Scientist: The target is a gamma-glutamylcyclotransferase family protein from Salinisphaera shabanensis: MHQVFVYGTLRPGGRNHHFMATATHLGAYTTPAAFTLLDTGPYPAALDEGKTALVGDVFTVDDDTFAALDRLEDYPVHYTRRKLATDYGDAWVYLWIAAQDPTWPVIDHGDWCRHMREHSDNS

The starting antibody Fv, numbered sequentially along each chain, is: VH: EVQLVESGGGLVQPGGSLRLSCAASGFTVDDYWIHWVRQAPGKGLEWVAYIAPGLNFPYYADSVKGRFTISADTSKNTAYLQMNSLRAEDTAVYYCARNPYQPPGTEIYFDYWGQGTLVTVSS VL: DIQMTQSPSSLSASVGDRVTITCRASQSIYNYLAWYQQKPGKAPKLLIYSASSLQSGVPSRFSGSRSGTDFTLTISSLQPEDFATYYCQQDNSVPWTFGQGTKVEIK

This is the structural model for those sequences.
């Protein structure tokens, strides 16, 4: 079993949340203000630097689910992962390490799901 | 040349079982997601299930969950749909289709389809 | 589940006409939409993915666009081989759902 913190499409209500179908939801969590959240278009990219707190959720997942998440995130090519302390214990977080597009908007409030709702209303 | 060939359809009574096969050639199933999509006579398209064979990660539509099992044998480059407890509303042409998975983030569209196999569930 | 509503249900047009088919999502799906062509007795064929990206090998007379939750497939100059039923499909959230189809008939 692994703990993972998800801040993007894997969150409840996100388009990829079905990958978490057998996972146990431990609860919501907001990170320290130590990241940058970018909008790549179809998914967010969090950088391991900056002043933004990431809004997300912590889950426990089995080995099969964890392997599927690594493939979905293209680990370790587009995303790396590291341990992050949370209220539920240490959890893996996926962090962007590939080339950045300078046109990607910054999501200052750190909440991808809120951002997608607001963006989709005015596309 | 990319091809998908379905087989195993036929006439079956309600409550019966059938196993469909989707034999792939021109690509390795481990590198793609394989879906089943069905079409009732004179009706539209309905997604049924998929498997990510390289991860052995299946997922099902609610209408078939608990009755159908999707699997793959990567050594035979073949996906399967085991259909149990069949009902009249399962009558359809069943297509297998591939999704050109492109990490990170997954768009779900079906770039190649088989020709389909007819399943008729009737007393 | 996300409902995909196509309009019109059917249409007739002449060779050379511009044809427009609309698909409306019941909620926001961003650009997560594909278009398929299906001829009688055949499997569907992918035309457009990601709302506007043309699949390899598909003629350039086909194009897709988005305005909010409304998606449009356009055939700029209809050809005899374009008579078929067209389906949209969303991939924003499971279950991935299709529109009910639009039948295009050549006059």
């Amino acid at each position: 079993m692994h703990q993972v913190f998800v801040y993007g499409t894997l969150r409840p209500g996100g388009r990829n949340h079905h990958f978490m179908a057998t996972a146990t939801h431990l609860g919501a969590y907001t990170t320290p203000a130590a990241f940058t959240l970018l909008d790549t278009g179809p998914y967010p990219a969090a950088l391991d630097e900056g002043k933004t707190a990431l809004v997300g959720d912590v889950f426990t997942v089995d080995d099969d689910t964890f392997a599927a998440l690594d493939r979905l995130e293209d680990y370790p090519v587009h995303y790396t992962r590291r341990k992050l302390a949370t209220d539920y214990g240490d959890a893996w977080v996926y962090l962007w390490i590939a080339a950045q597009d300078p046109t990607w908007p910054v999501i200052d409030h750190g909440d991808w799901c809120r951002h997608m709702r607001e963006h989709s209303d005015n596309s | 040349e990319v091809q998908l060939v379905e087989s195993g359809g036929g006439l079956v009574q309600p409550g019966g079982s059938l196993r469909l096969s989707c034999a792939a050639s021109g690509f390795t199933v481990d590198d793609y997601w394989i879906h089943w999509v069905r079409q009732a006579p004179g009706k539209g398209l309905e997604w049924v299930a998929y498997i990510a064979p390289g991860l052995n990660f299946p997922y099902y539509a609610d209408s078939v969950k608990g009755r159908f099992t999707i699997s793959a044998d990567t050594s035979k480059n073949t996906a399967y749909l085991q259909m149990n407890s069949l009902r009249a509303e399962d009558t359809a042409v069943y297509y297998c289709a591939r999704n050109p998975y492109q990490p990170p983030g997954t768009e779900i569209y079906f770039d190649y389809w088989g020709q389909g196999t007819l399943v008729t569930v009737s007393s | 589940d996300i409902q995909m509503t196509q309009s019109p249900s059917s249409l007739s047009a002449s060779v050379g006409d511009r044809v427009t088919i609309t698909c409306r999502a019941s909620q926001s799906i961003y650009n997560y939409l594909a278009w398929y062509q299906q001829k009688p007795g055949k499997a569907p064929k992918l035309l457009i993915y990601s709302a506007s990206s043309l699949q390899s090998g598909v003629p350039s007379r086909f194009s897709g666009s988005r305005s909010g939750t409304d998606f449009t497939l356009t055939i700029s100059s209809l050809q005899p081989e374009d008579f078929a039923t067209y389906y949209c499909q969303q991939d924003n959230s499971v279950p991935w759902t299709f529109g009910q189809g639009t039948k295009v008939e050549i006059k």

Where does it sit?

Colleague: VH covers the target's helical H18, F19, A68 and R71, and its CDR-H3 reaches Y43, H78 and Y79. VL meets target R15, H18, P42, M116 and S120. All structures and outcomes here are model predictions, untested by experiment.

Scientist: Give a verdict on VH P104Y: tighter, looser, or same predicted binding?

Colleague: About the same. This CDR-H3 proline rests against target Y43, E73, H78 and Y79. Tyrosine keeps those contacts and adds hydrogen bonds to H78 and, through its backbone, N16. Burying polar groups may cost what those bonds earn. Proline stays.

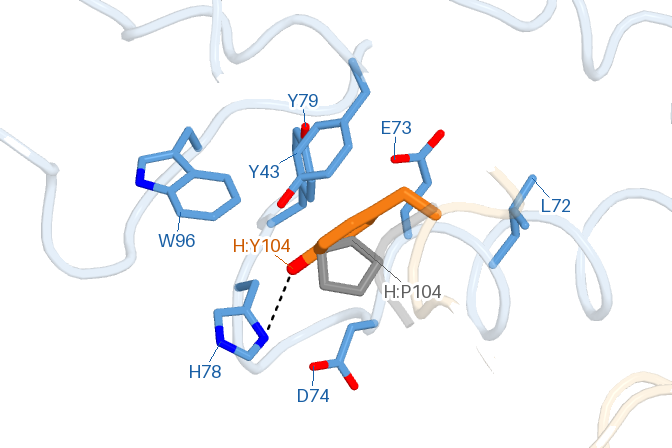
VH P104Y near target Y43, E73, H78 and Y79, with the old side chain gray, the new one orange and target residues blue. Here and below, any dashes link polar atoms that lie close in one sampled model; the text goes by what most predictions agree on, which may be fewer bonds.

Scientist: Is VH Y101F an upgrade?

Colleague: Yes, a large predicted upgrade, and it enters the parent sequence. The CDR-H3 tyrosine hydrogen-bonds to the backbone of target R71 and L72. Phenylalanine gives that up but still lies against R71, while VH F57 and Y59 pick up target T65 and A21. Perhaps the hydroxyl is costly to bury or constrains the fit.

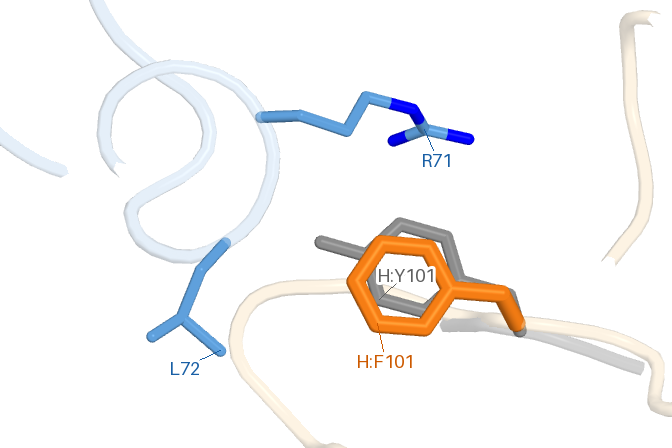
VH Y101F beside target R71 and L72.

Scientist: Does VL N92Q enhance binding?

Colleague: No, it reduces predicted binding, so asparagine remains. Both amides only graze target R15 from CDR-L3, which explains little. Elsewhere, VL S28 loses a hydrogen bond to target S120, VL Y30 leaves M116 and VH F57 leaves T65, suggesting a subtle shift in pose.

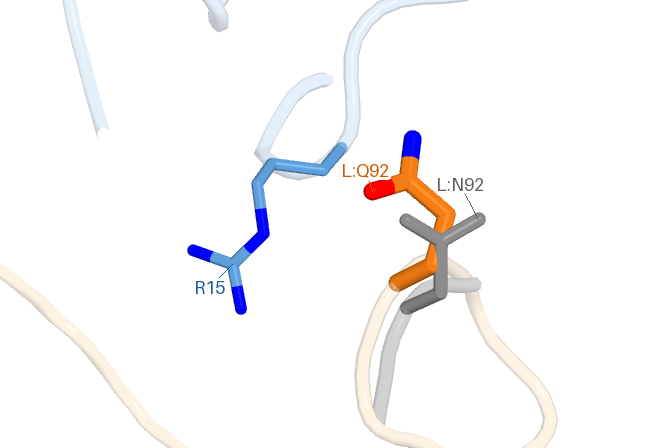
VL N92Q beside target R15.

Scientist: True or false: VH F57L would boost affinity.

Colleague: False; predicted affinity goes down. In CDR-H2, phenylalanine spans target F19, T65 and A68, whereas leucine reaches only F19. A broad ring probably covers this surface better, and the parent sequence keeps it.

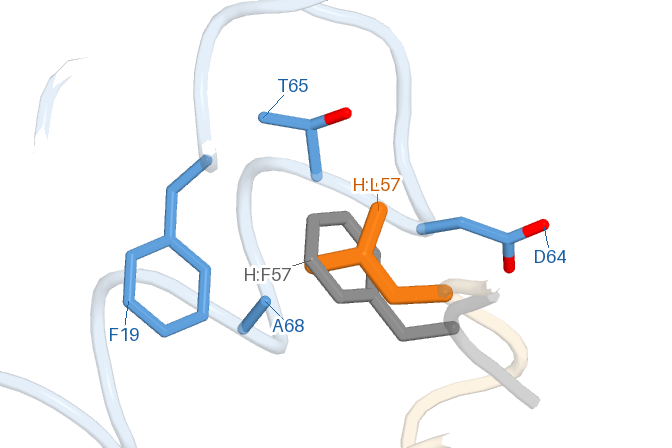
VH F57L near target F19, T65 and A68.

Scientist: Classify VH L55P with VL N92Y: enhancing, neutral, or detrimental?

Colleague: Detrimental in the model, so neither is kept. The CDR-H2 leucine nestles against target A67, A68 and R71; proline touches D64 instead, and VH P53 meets R71. The VL tyrosine makes fuller contact with target R15. Losing leucine's nonpolar packing could be the cost, but the changes can't be separated.

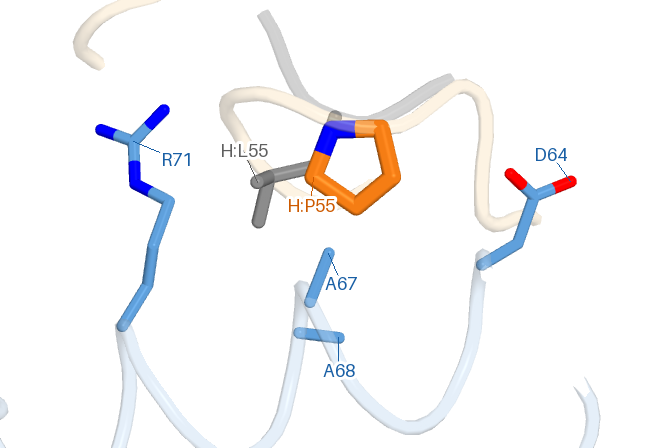
VH L55P near target D64, A67, A68 and R71.

Scientist: What's the verdict on VL Y32H with VL N92F?

Colleague: Much the same predicted binding. In CDR-L1, histidine keeps tyrosine's contact with target R15 and adds a hydrogen bond to it, while F92 also settles against that arginine. The extra contacts bring no net benefit, and the parent sequence stands.

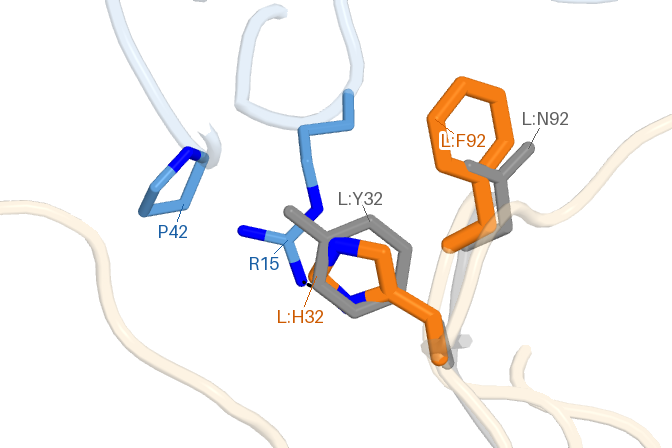
VL Y32H and N92F near target R15 and P42.

Scientist: Is VL Y30S an upgrade?

Colleague: No, more of a sidegrade in the predictions, and it isn't adopted. The CDR-L1 tyrosine leans on target M116 and S120, while serine makes no lasting contact. That packing seems to contribute little.

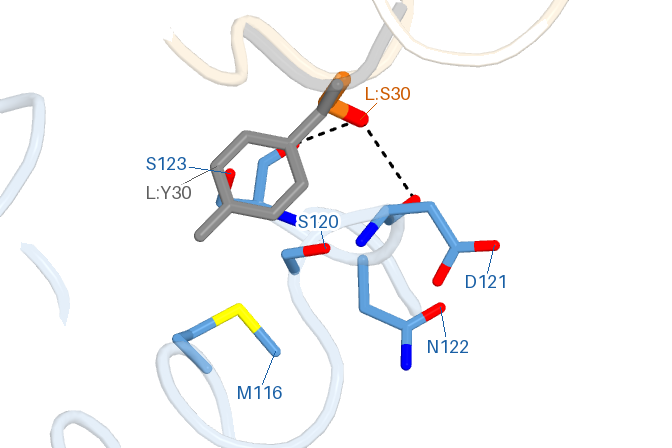
VL Y30S near target M116 and S120.

Scientist: Does VL S28A enhance binding?

Colleague: No, computed binding is essentially unaltered. This CDR-L1 serine hydrogen-bonds to the backbone of target S120; alanine simply touches that residue, and VH D31 gains a backbone hydrogen bond to target R71. Serine stays, though its bond looks dispensable.

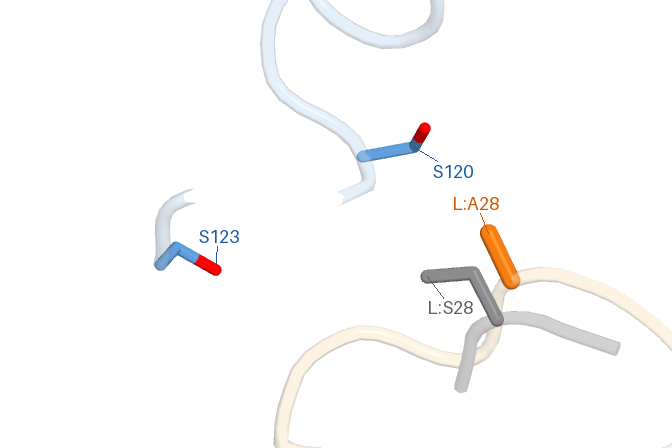
VL S28A near target S120 and S123.

Scientist: True or false: VH F57N would raise affinity.

Colleague: False; predicted affinity falls sharply. Asparagine retains target A68 but loses F19 and T65. A small polar amide is probably a poor partner for F19's ring, and it fares worse than leucine does. Phenylalanine remains.

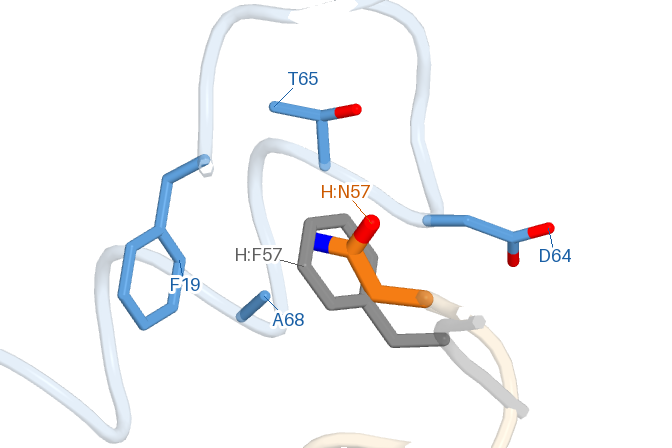
VH F57N near target F19, T65 and A68.

Scientist: How would you classify VH F101R?

Colleague: Strongly detrimental, by prediction, and it is dropped. Phenylalanine lies against target R71, but with arginine the model finds no reliable pose, so the new contacts are unknown. Placing a positive charge beside R71 is a plausible problem.

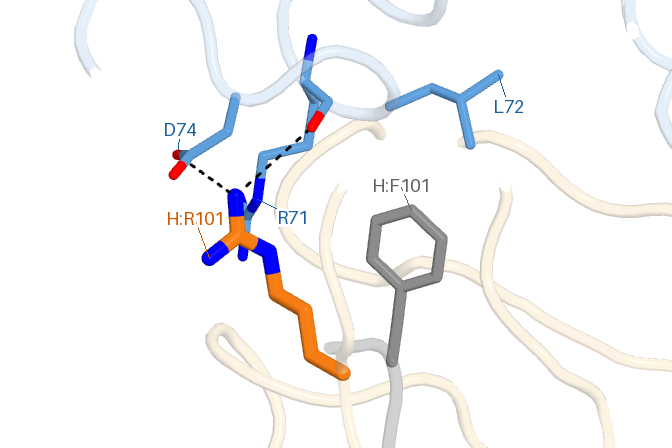
VH F101R near target R71, L72 and D74.

Scientist: Tighter, looser, or the same with VH P58T and VH Q102T?

Colleague: Tighter, as modelled, and both join the parent sequence. Neither position, in CDR-H2 and CDR-H3 respectively, holds a steady target contact before or after. Yet VH W33 and L55 now reach target L72, and the VH G54 backbone hydrogen-bonds to R71. Meanwhile VH F57 leaves T65 and A68, and VH Y50 stops packing against H18. The loops may settle differently, but neither change can be credited alone.

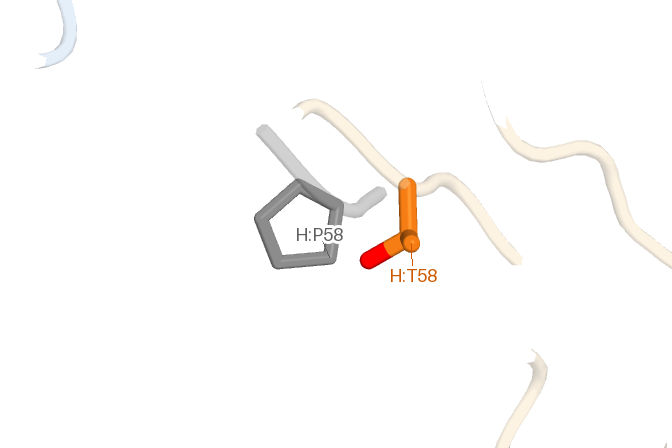
VH P58T, with no target residue close enough to be drawn.

Scientist: Is VL W96Y an upgrade?

Colleague: No, a predicted sidegrade. Either CDR-L3 ring only brushes target H18, so little changes. Tryptophan stays.

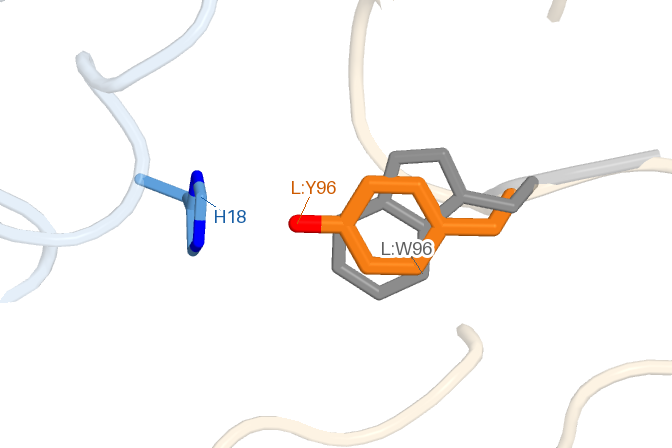
VL W96Y beside target H18.

Scientist: Does VH Y50N with VH P104V enhance binding?

Colleague: No, the pair greatly reduces predicted binding and is set aside. Asparagine in CDR-H2 loses tyrosine's hydrogen bond to target H18, probably being too short. Valine keeps target Y43, H78 and Y79 but loses E73. The VH W33 and L55 contacts with L72 also vanish, as does the G54 bond to R71. Either change, or both, could be responsible.

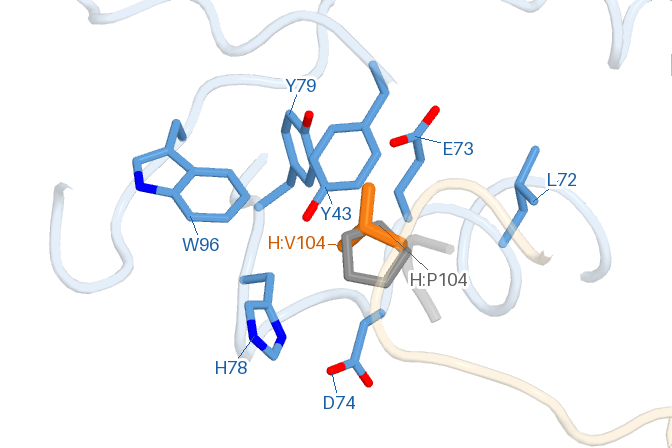
VH P104V near target Y43, E73, H78 and Y79.

Scientist: True or false: VL Y32F would boost affinity.

Colleague: True, predicted affinity goes up, and the parent sequence takes it. Tyrosine touches target R15 and hydrogen-bonds to the P42 backbone. Phenylalanine packs against both, and VH Y50 regains its packing with target H18. As at VH 101, a plain ring may fit better than one with a hydroxyl to satisfy.

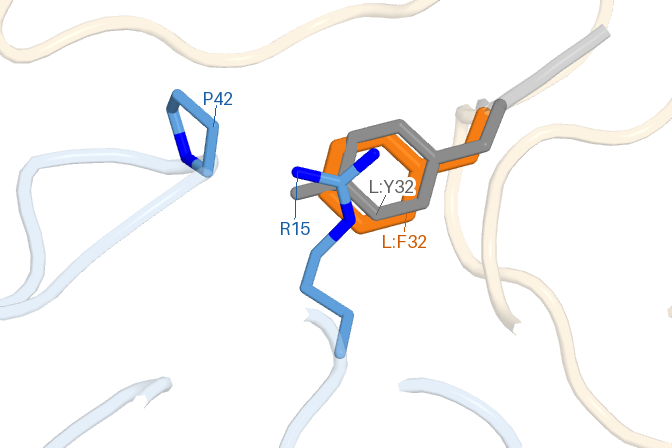
VL Y32F between target R15 and P42.

Scientist: Is VH L55Y enhancing, neutral, or detrimental?

Colleague: Strongly detrimental in the predictions, so leucine stays. Tyrosine touches the same target F19, A68, R71 and L72, and VL Y30 gains S120. However, VH W33 and F101 lose L72, and VH T106 stops packing against N16. The bulkier ring may wedge its neighbors away.

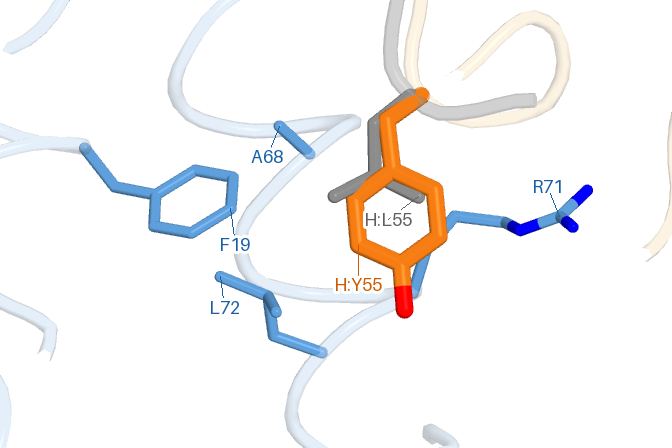
VH L55Y among target F19, A68, R71 and L72.

Scientist: Which design is best overall?

Colleague: The one carrying VH P58T, Y101F and Q102T plus VL Y32F. It is predicted to bind far better than the start, with a confidently modelled interface: VH: EVQLVESGGGLVQPGGSLRLSCAASGFTVDDYWIHWVRQAPGKGLEWVAYIAPGLNFTYYADSVKGRFTISADTSKNTAYLQMNSLRAEDTAVYYCARNPFTPPGTEIYFDYWGQGTLVTVSS VL: DIQMTQSPSSLSASVGDRVTITCRASQSIYNFLAWYQQKPGKAPKLLIYSASSLQSGVPSRFSGSRSGTDFTLTISSLQPEDFATYYCQQDNSVPWTFGQGTKVEIK

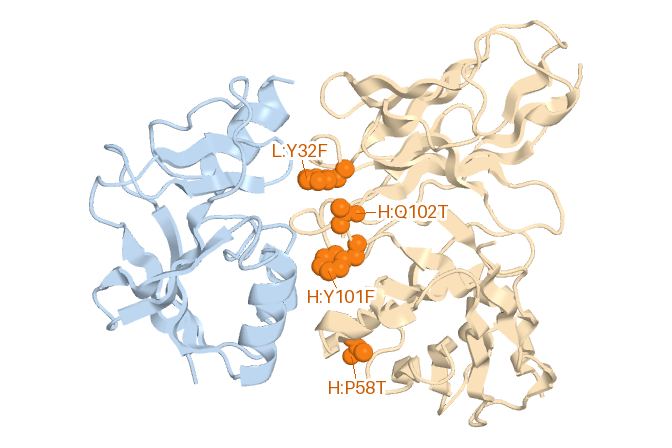
The final complex, with the target pale blue, the binder pale orange and side chains that differ from the start as orange spheres.

Scientist: So what does this target want?

Colleague: The predictions favor nonpolar cover over target F19, A68 and L72: leucine at VH 55 and phenylalanine at VH 57 and 101, alongside VH W33. They also favor phenylalanine at VL 32, against target R15 and P42, and the threonine pair at VH 58 and 102.

The best model retains VH Y50 bonding to target H18, VH P104 against Y43, H78 and Y79, and VH T106 and VL D91 holding R15, the latter by a salt bridge, though their individual contributions aren't established. VL 28, 30 and 96 tolerate the changes tried.

The predictions argue against arginine at VH 101, tyrosine at VH 55, smaller side chains at VH 57, glutamine at VL 92, and the pairs VH L55P with VL N92Y and VH Y50N with P104V. Here they favor well-fitted packing over extra side-chain hydrogen bonds.